The surface covered by the binder is a largely helical face of a SiaC family regulatory phosphoprotein domain-containing protein from Cytophagales. It combines exposed phenylalanines with an acidic stretch, scattered basic residues and a few polar loop positions. All structures and binding effects described here came from computer modelling, and none from experiment.

The target sequence, possibly one domain of the protein, was: MKNLFQAPGSYTPYVSLDQNGKFEIKGESNMEYPQQFFEPIFDWLEKFIAESKLPIQFDVKMRYYNTGTSRTLFEIFSLLEKSDSPVAVNWYASTRDTDMIDDGDGFQEDFPSLNFNVIIQREVAYE

The starting design, a 63-residue minibinder, was: SSSFERLFRELAELLEEVVEEDPEFKDLSEAVLEYFEKRGDKKAMRRFMRALFRYLLEAREAQ

The two are predicted to dock like this:
């Protein structure tokens, strides 16, 4: 399968899905209708989980996202739970961003079978 | 605040989707909206919304 790469746009995040199991989403997501943007990402992830035995490392570095993207992230984590391979999720949050820290803690609670790490830093590399 | 109002509107839209899936939730949905409108607690509201995400996902997967 080919690697999936999405450059960041005005309302859309950077996305990198590498067939070696290294995934990253970063930046901002403020799409009113995120389904079209994320559909190929879901299709790619489903295929990866079905065909690959490699461990997954998913780095999440979001400065901002709306509820539609929050729901999409929830669904991605639910999909990743179905992997037979180990899955680590690294959720990055700025020390000053209490909403992002709280969201990371919430996803961690919701997905206890994932190795979900909330990584709090003074500065997060969103670009 | 405008960030609370935006989140509250998004909760209302999410609850409309829940009621469309199961109309028995209509009265509960209205009570929930009244509850969060009075309290202004974004963290609690986001936690509730994640429970709704799970409900809707599971309903879709059951189809």
């Amino acid at each position: 399968m080919k690697n999936l790469f999405q450059a960041p746009g005005s309302y859309t995040p950077y996305v990198s899905l590498d067939q070696n199991g290294k995934f990253e989403i970063k930046g901002e997501s403020n799409m009113e209708y995120p389904q079209q943007f994320f559909e190929p990402i879901f299709d790619w992830l489903e295929k990866f989980i079905a065909e690959s035995k490699l461990p997954i490392q998913f780095d999440v570095k979001m400065r901002y996202y709306n509820t539609g993207t929050s729901r999409t992230l929830f669904e991605i984590f639910s999909l990743l739970e179905k992997s037979d391979s180990p899955v680590a999720v690294n959720w990055y949050a700025s020390t000053r961003d209490t909403d992002m820290i709280d969201d990371g803690d919430g996803f961690q609670e919701d997905f206890p079978s994932l190795n979900f790490n909330v990584i709090i830093q003074r500065e997060v590399a969103y670009e | 605040s405008s960030s609370f109002e935006r989140l509250f509107r998004e909760l209302a839209e999410l609850l409309e989707e829940v009621v469309e899936e199961d109309p028995e939730f209509k009265d509960l949905s209205e009570a929930v909206l009244e509850y969060f409108e009075k309290r202004g607690d974004k963290k609690a509201m986001r936690r509730f919304m994640r429970a709704l995400f799970r409900y809707l996902l599971e309903a879709r997967e059951a189809q």

The binder met this face with its first and third helices. Helix 1 made polar contacts with target N30, Y64, T67 and R71. Helix 3 laid F53 and R50 against target F74 and paired several basic side chains with target acids.

In step 1, once F53→Y + R54→H was in the sequence, predicted affinity was much lower. Binder F53 had nestled among target T67, S70, R71 and F74, while R54 lay against F74 and hydrogen-bonded to the D110 backbone. The binder now sat differently: Y53 kept F74 and hydrogen-bonded to target E81, and H54 made no lasting contact. The added hydroxyl may have suited the old site poorly, or histidine may have lacked the necessary reach.

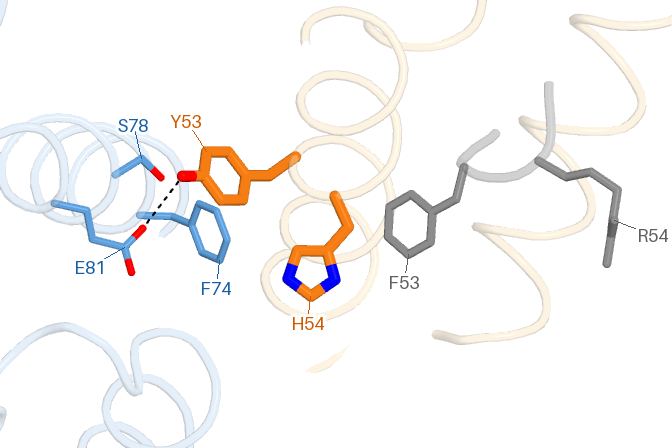
F53→Y + R54→H near target F74, S78 and E81, with the old binder laid onto the new pose, old side chains gray, new ones orange and target residues blue. The close-ups each come from a single predicted structure, whose polar contacts are dashed; the text goes by what most predictions agree on, which may be fewer bonds.

With K43→L + F53→L + R54→I + L57→V in step 2, the modelled binder appeared to bind far less tightly. It could not be placed reliably, so the new contacts were unknown. Besides removing the ring at 53 and the arginine at 54, the edits altered binder K43 and L57, which had rested on target D102 and E75.

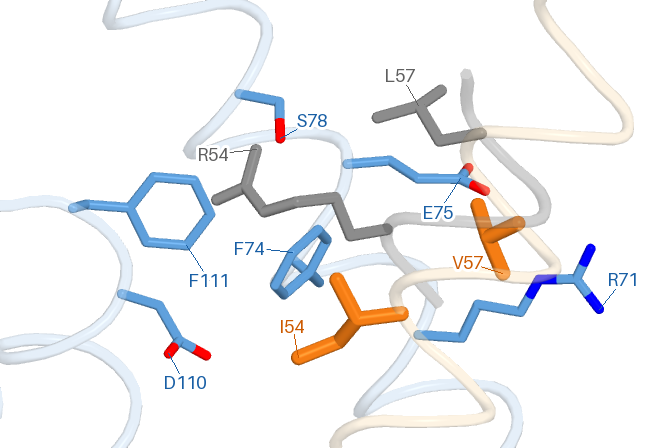
R54→I + L57→V, laid onto the earlier pose, near target F74, E75 and D110.

In the E10→L + E17→Q variant of step 3, the predicted interaction was greatly weakened. Leucine still touched target T67 but could not make E10's hydrogen bond, and glutamine only grazed target R71, where E17 had formed a salt bridge. The binder shifted, and its K42, K43 and R46 lost contacts with target D99 and D102. New contacts from binder R6 to D99 and D103, and from E13 to T67, did not compensate, suggesting that one or both glutamates helped hold the binder in register.

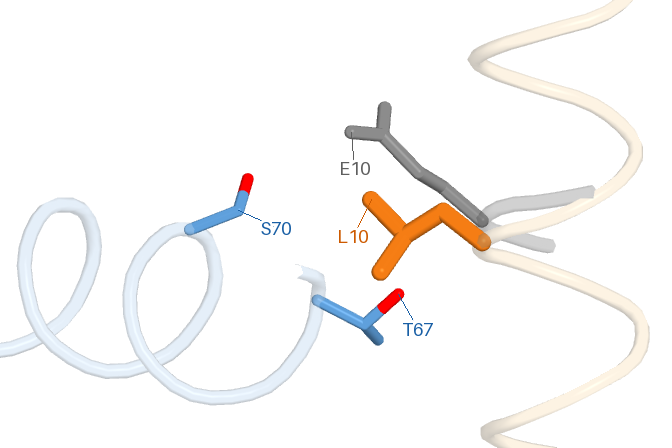
E10→L near target T67 and S70, with the old binder laid onto the new pose.

According to the prediction for step 4, K43→Y + R50→Q + L57→E + R60→V bound far worse than the best design so far, with no dependable placement. Binder R50 had lain across target F74, G106 and F107 and paired with D110. Position 60 lost the charge that paired with target E75, while 57 gained an acid beside that same glutamate, a likely source of repulsion.

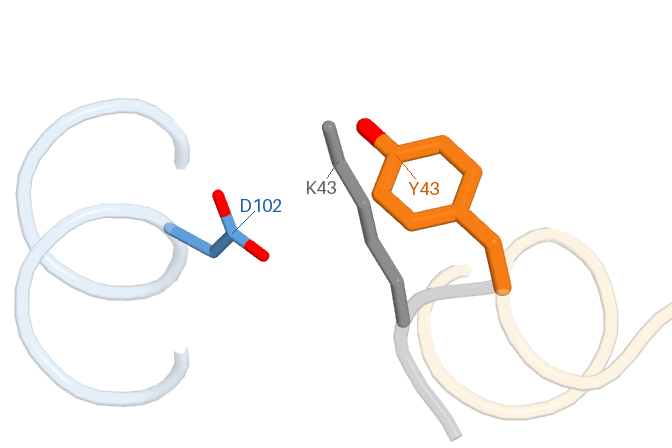
K43→Y, laid onto the earlier pose, beside target D102.

For R47→L + R50→V + F53→D + L57→N in step 5, the model indicated severely impaired binding and an uncertain orientation. The arginines that had paired with target E109 and D110 were gone. Aspartate also put a small charged group where a ring had covered F74, probably a costly exchange.

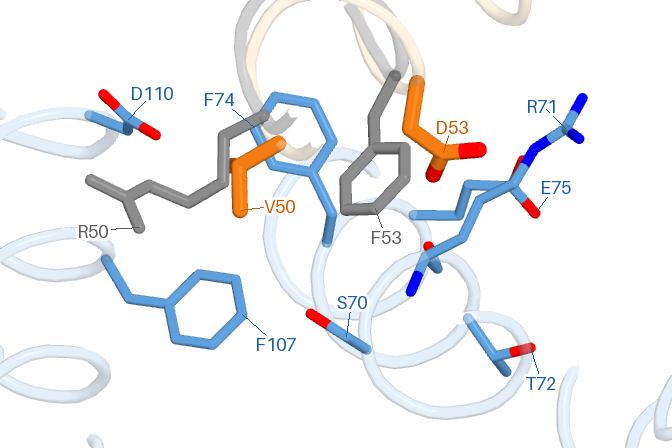
R50→V + F53→D, laid onto the earlier pose, near target R71, F74, F107 and D110.

According to the structural model, K43→R + R46→N in step 6 sharply decreased binding, leaving no trustworthy complex. Position 43 kept its charge near target D102, but asparagine was too short and lacked the charge to reproduce R46's salt bridge with target D99. That seemed the more disruptive change, although the pair was not separated.

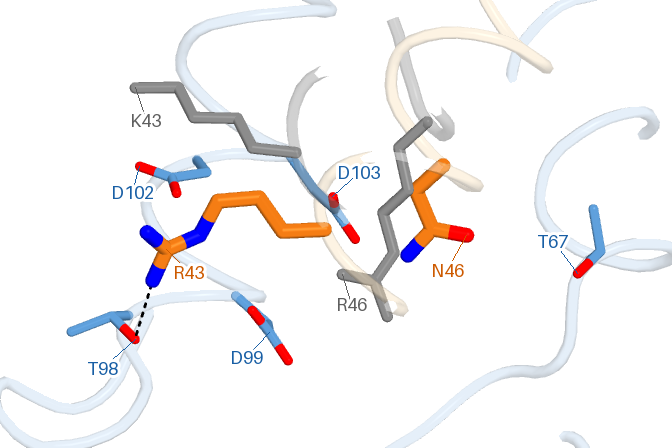
K43→R + R46→N near target D99, D102 and D103.

Once step 7 introduced L14→Q + R46→M + M49→G + E61→F, expected affinity was much lower and the binding geometry unresolved. Binder L14 had only brushed target R71, but R46 and E61 had formed salt bridges with D99 and K82. Glycine removed the side chain resting on target T67 and may also have loosened helix 3.

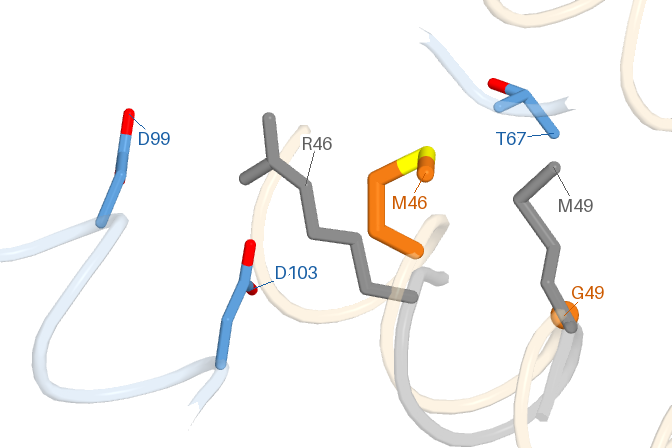
R46→M + M49→G near target T67, D99 and D103.

With R50→K + L57→F in step 8, the binder appeared in the model to bind far less tightly and found no convincing position. Lysine retained the charge facing target D110 but lacked arginine's flat guanidinium group, which can lie well against aromatic rings such as F74 and F107. Alternatively, phenylalanine at 57 may have crowded target E75.

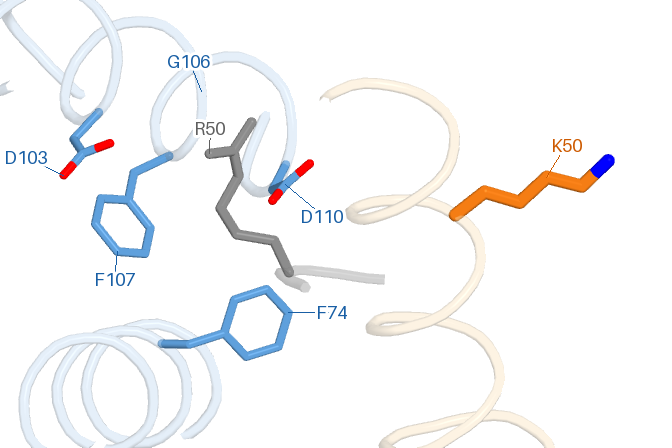
R50→K, laid onto the earlier pose, near target F74, F107 and D110.

In the A31→E + M49→E variant of step 9, the computed interaction was strengthened, and both edits were carried forward. Position 31, on helix 2, had no stable target contact before or after. E49 kept methionine's contact with target T67 and added a hydrogen bond, a plausible source of the gain because threonine offers both a methyl group and a hydroxyl. Binder R46 meanwhile left target D99 and paired with D103.

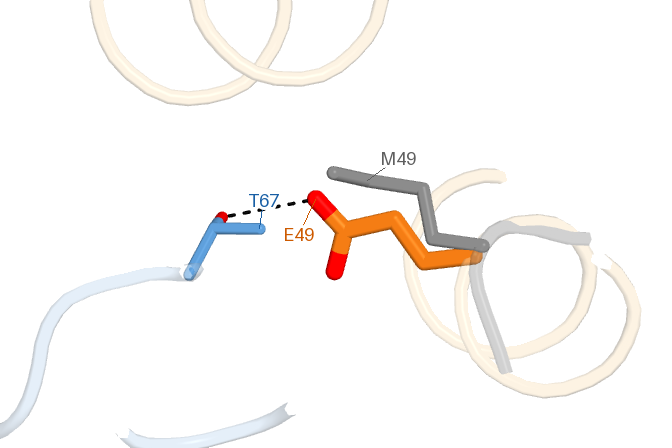
M49→E beside target T67.

According to the prediction for step 10, E17→W + R46→E bound far worse than this new best design so far, and could not be positioned with confidence. Tryptophan could not form the salt bridge with target R71, and the charge reversal at 46 would have set an acid against target D103.

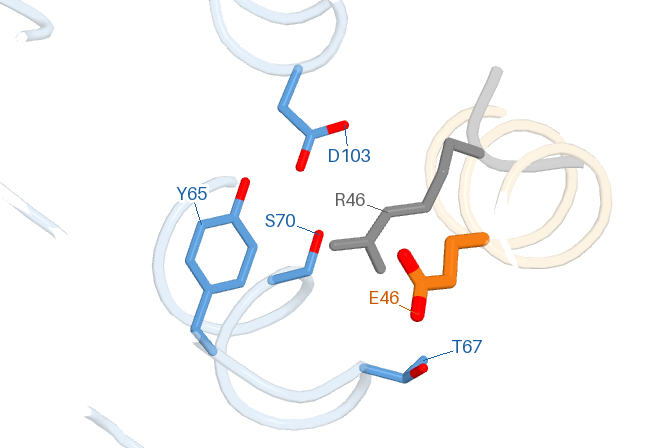
R46→E near target Y65, T67 and D103.

For F53→S + R54→M in step 11, the model gave heavily impaired binding and no clear arrangement. Serine could fill little of the space between target T67 and F74. Methionine might still have touched F74, but could not donate R54's hydrogen bond to the D110 backbone.

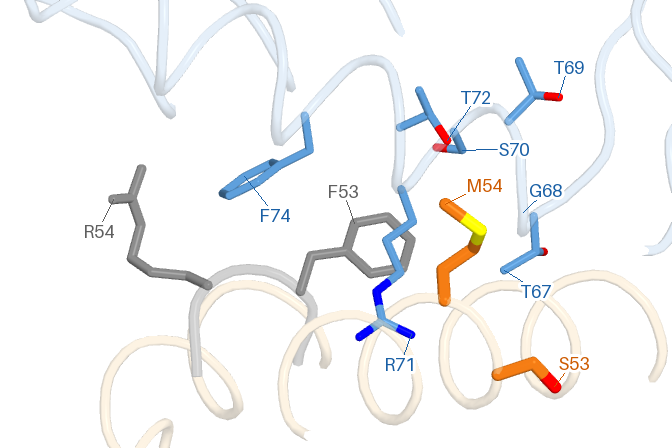
F53→S + R54→M, laid onto the earlier pose, near target T67, S70, R71 and F74.

According to the structural model, E10→A + F53→M in step 12 greatly decreased binding, and the placement was unreliable. Binder E10 had by then been hydrogen-bonding to both the side chain and the backbone of target T67, which an alanine side chain cannot do. Methionine kept position 53 hydrophobic but offered no flat ring.

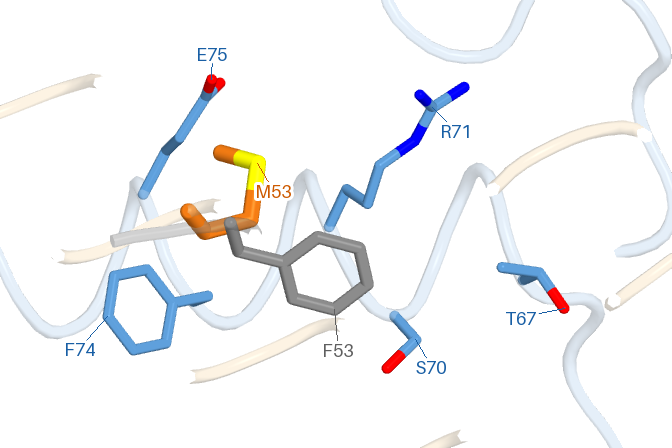
F53→M near target T67, S70, R71 and F74.

Once R46→I + R47→K + R54→V + L57→K was in place in step 13, predicted affinity was far lower, without a well-defined complex. The branched hydrocarbons at 46 and 54 could not replace the arginines' polar links to target D103 and D110. Lysines at 47 and 57 might have complemented target E109 and E75, but any such benefit was hidden.

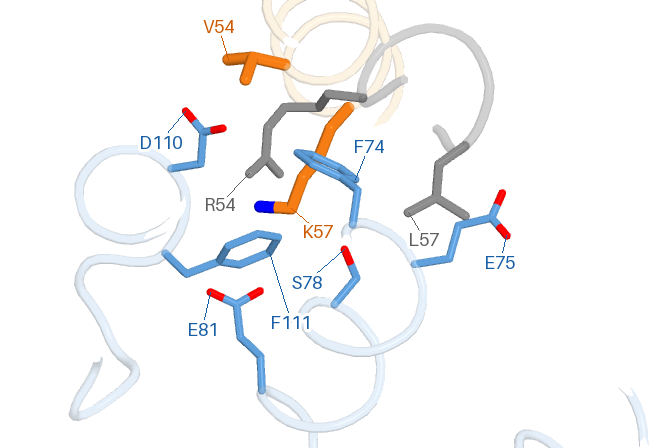
R54→V + L57→K near target F74, E75 and D110.

With E17→Y + K42→P + K43→E + R60→K in step 14, the modelled binder appeared to hold the target much less tightly, and its location was uncertain. The charges that had paired with target R71 and D99 were removed, and an acid was introduced by D102. Proline may also have distorted helix 3, so little could be learned about the milder swap opposite E75.

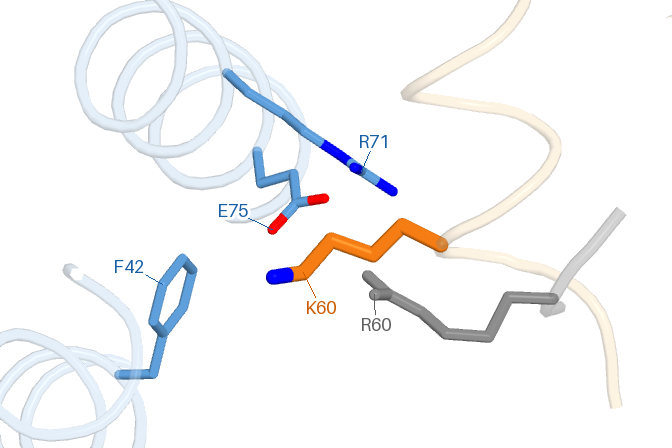
R60→K, laid onto the earlier pose, near target R71 and E75.

In the L7→Q + E10→L + R46→Q + R50→M variant of step 15, the predicted interaction was much weakened and no credible complex emerged. Binder L7 had been marginal to target T67. The loss more probably reflected giving up E10's hydrogen bonds to T67 and the arginine charges facing D103 and D110.

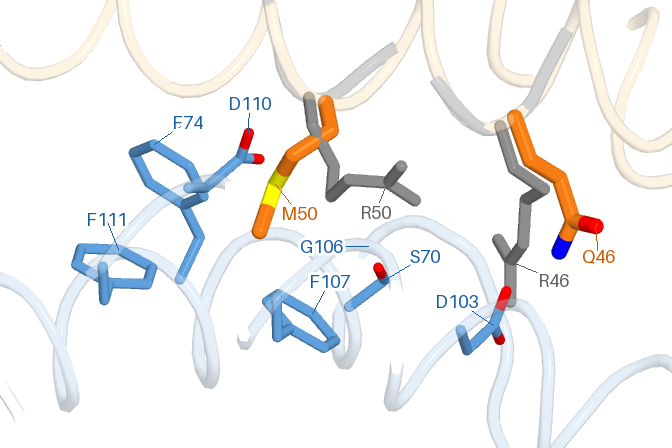
R46→Q + R50→M, laid onto the earlier pose, near target F74, D103, F107 and D110.

According to the prediction for step 16, E17→Q + K43→R + F53→E + L56→Y bound far worse than the best design so far, with its orientation undetermined. Three edits surrounded target R71, which binder E17 had paired with, F53 had leaned on and L56 had just reached. An acid at 53 might have complemented that arginine, but would have been a poor partner for F74.

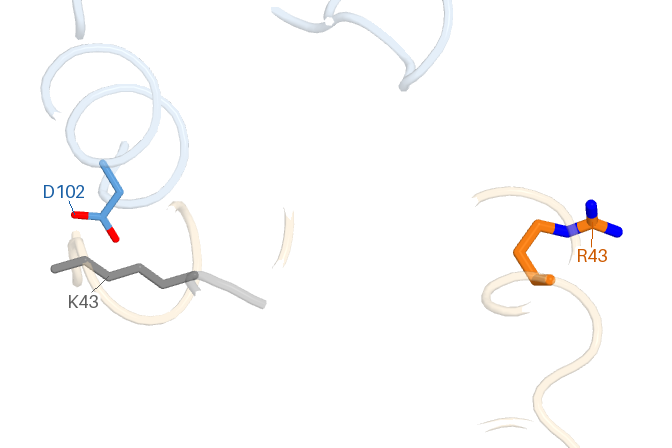
K43→R, laid onto the earlier pose, beside target D102.

For R6→Y + E17→Q + K43→R + R60→Y in step 17, the model showed strongly impaired binding and could not settle the binder's position. Binder R6 had retained only slight contact with target Y64, and 43 stayed basic. Removal of the charges paired with target R71 and E75 therefore offered the likelier explanation.

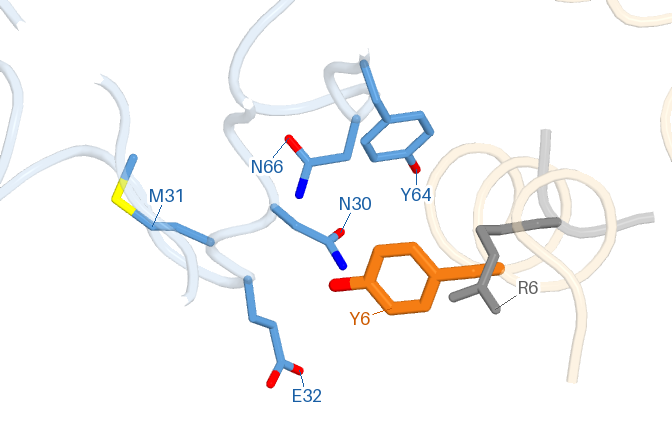
R6→Y near target N30, Y64 and N66.

According to the structural model, R6→F + R46→Y + E49→S + L57→E in step 18 decreased binding greatly, leaving the fit in doubt. Tyrosine lacked the charge for target D103, serine was probably too short to copy E49's contact with T67, and 57 again brought an acid toward E75.

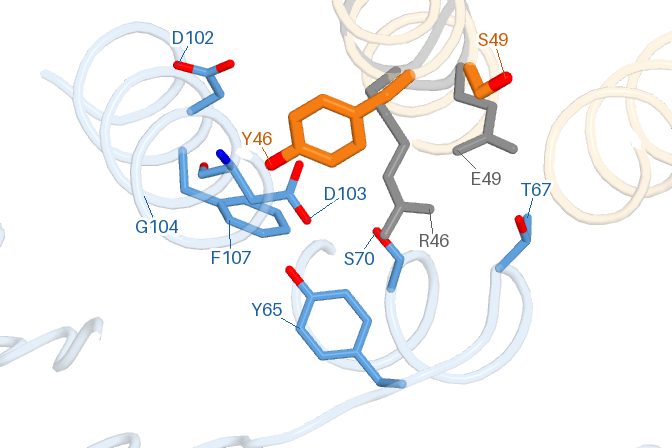
R46→Y + E49→S, laid onto the earlier pose, near target Y65, T67 and D103.

Once step 19 introduced F4→Y + R6→K + A51→K + L52→V, predicted affinity was higher, and the edits were kept. Binder K6 hydrogen-bonded to target Y64, which R6 had scarcely reached, and R46 gained a hydrogen bond to the target Y65 backbone. Positions 4, 51 and 52 made no persistent target contact before or after, but may have adjusted how the helices sat, so the gain could not be assigned to K6 alone.

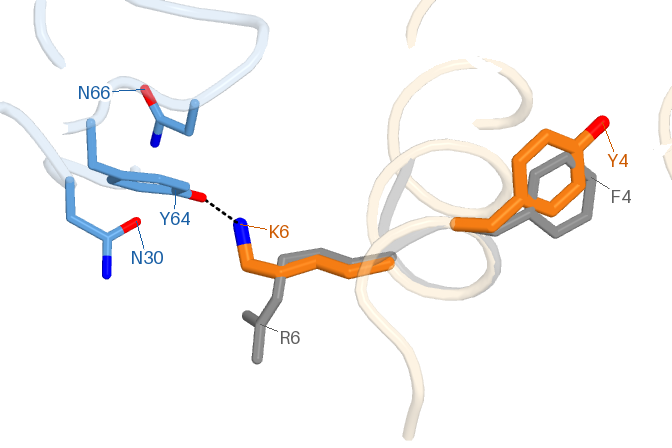
R6→K + F4→Y near target N30, Y64 and N66.

The best design overall thus carried F4→Y + R6→K + A31→E + M49→E + A51→K + L52→V. It had a confidently modelled interface and was predicted to bind far better than the starting design.

Its sequence was: SSSYEKLFRELAELLEEVVEEDPEFKDLSEEVLEYFEKRGDKKAMRRFERKVFRYLLEAREAQ

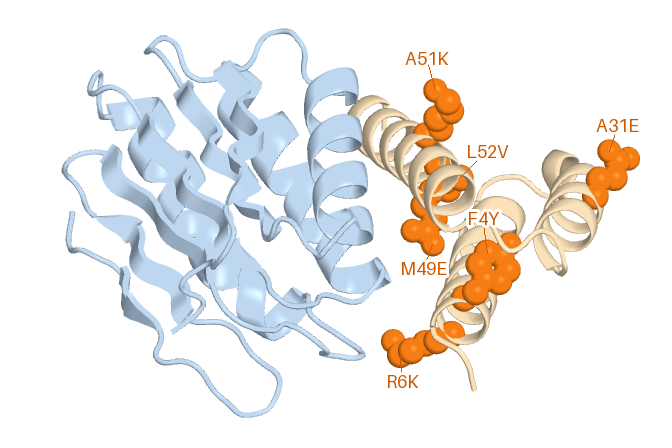
The whole final complex, with the target pale blue, the binder pale orange and side chains that differ from the start as orange spheres.

The predictions favored a binder with an aromatic centre surrounded by long, charge-matched side chains. Binder F53 filled the site formed by target T67, S70, R71 and F74, supported by arginines at 50 and 54 that covered F74 and engaged D110. Basic residues at 42, 43, 46, 47 and 60 faced target D99, D102, D103, E109 and E75, respectively, and glutamates at 17 and 61 met R71 and K82. The favored designs also offered hydrogen-bonding partners to the target's polar groups, with glutamates at 10 and 49 for T67 and, in the best, lysine at 6 for Y64.

The predictions argued against replacing F53, R46, R50, R54 or the helix 1 glutamates at 10 and 17, and against placing acids opposite the target's acids. Variants that changed K43 or L57 also all fared poorly. Because every step combined edits, these preferences were inferences about individual positions, best supported where many different replacements pointed the same way.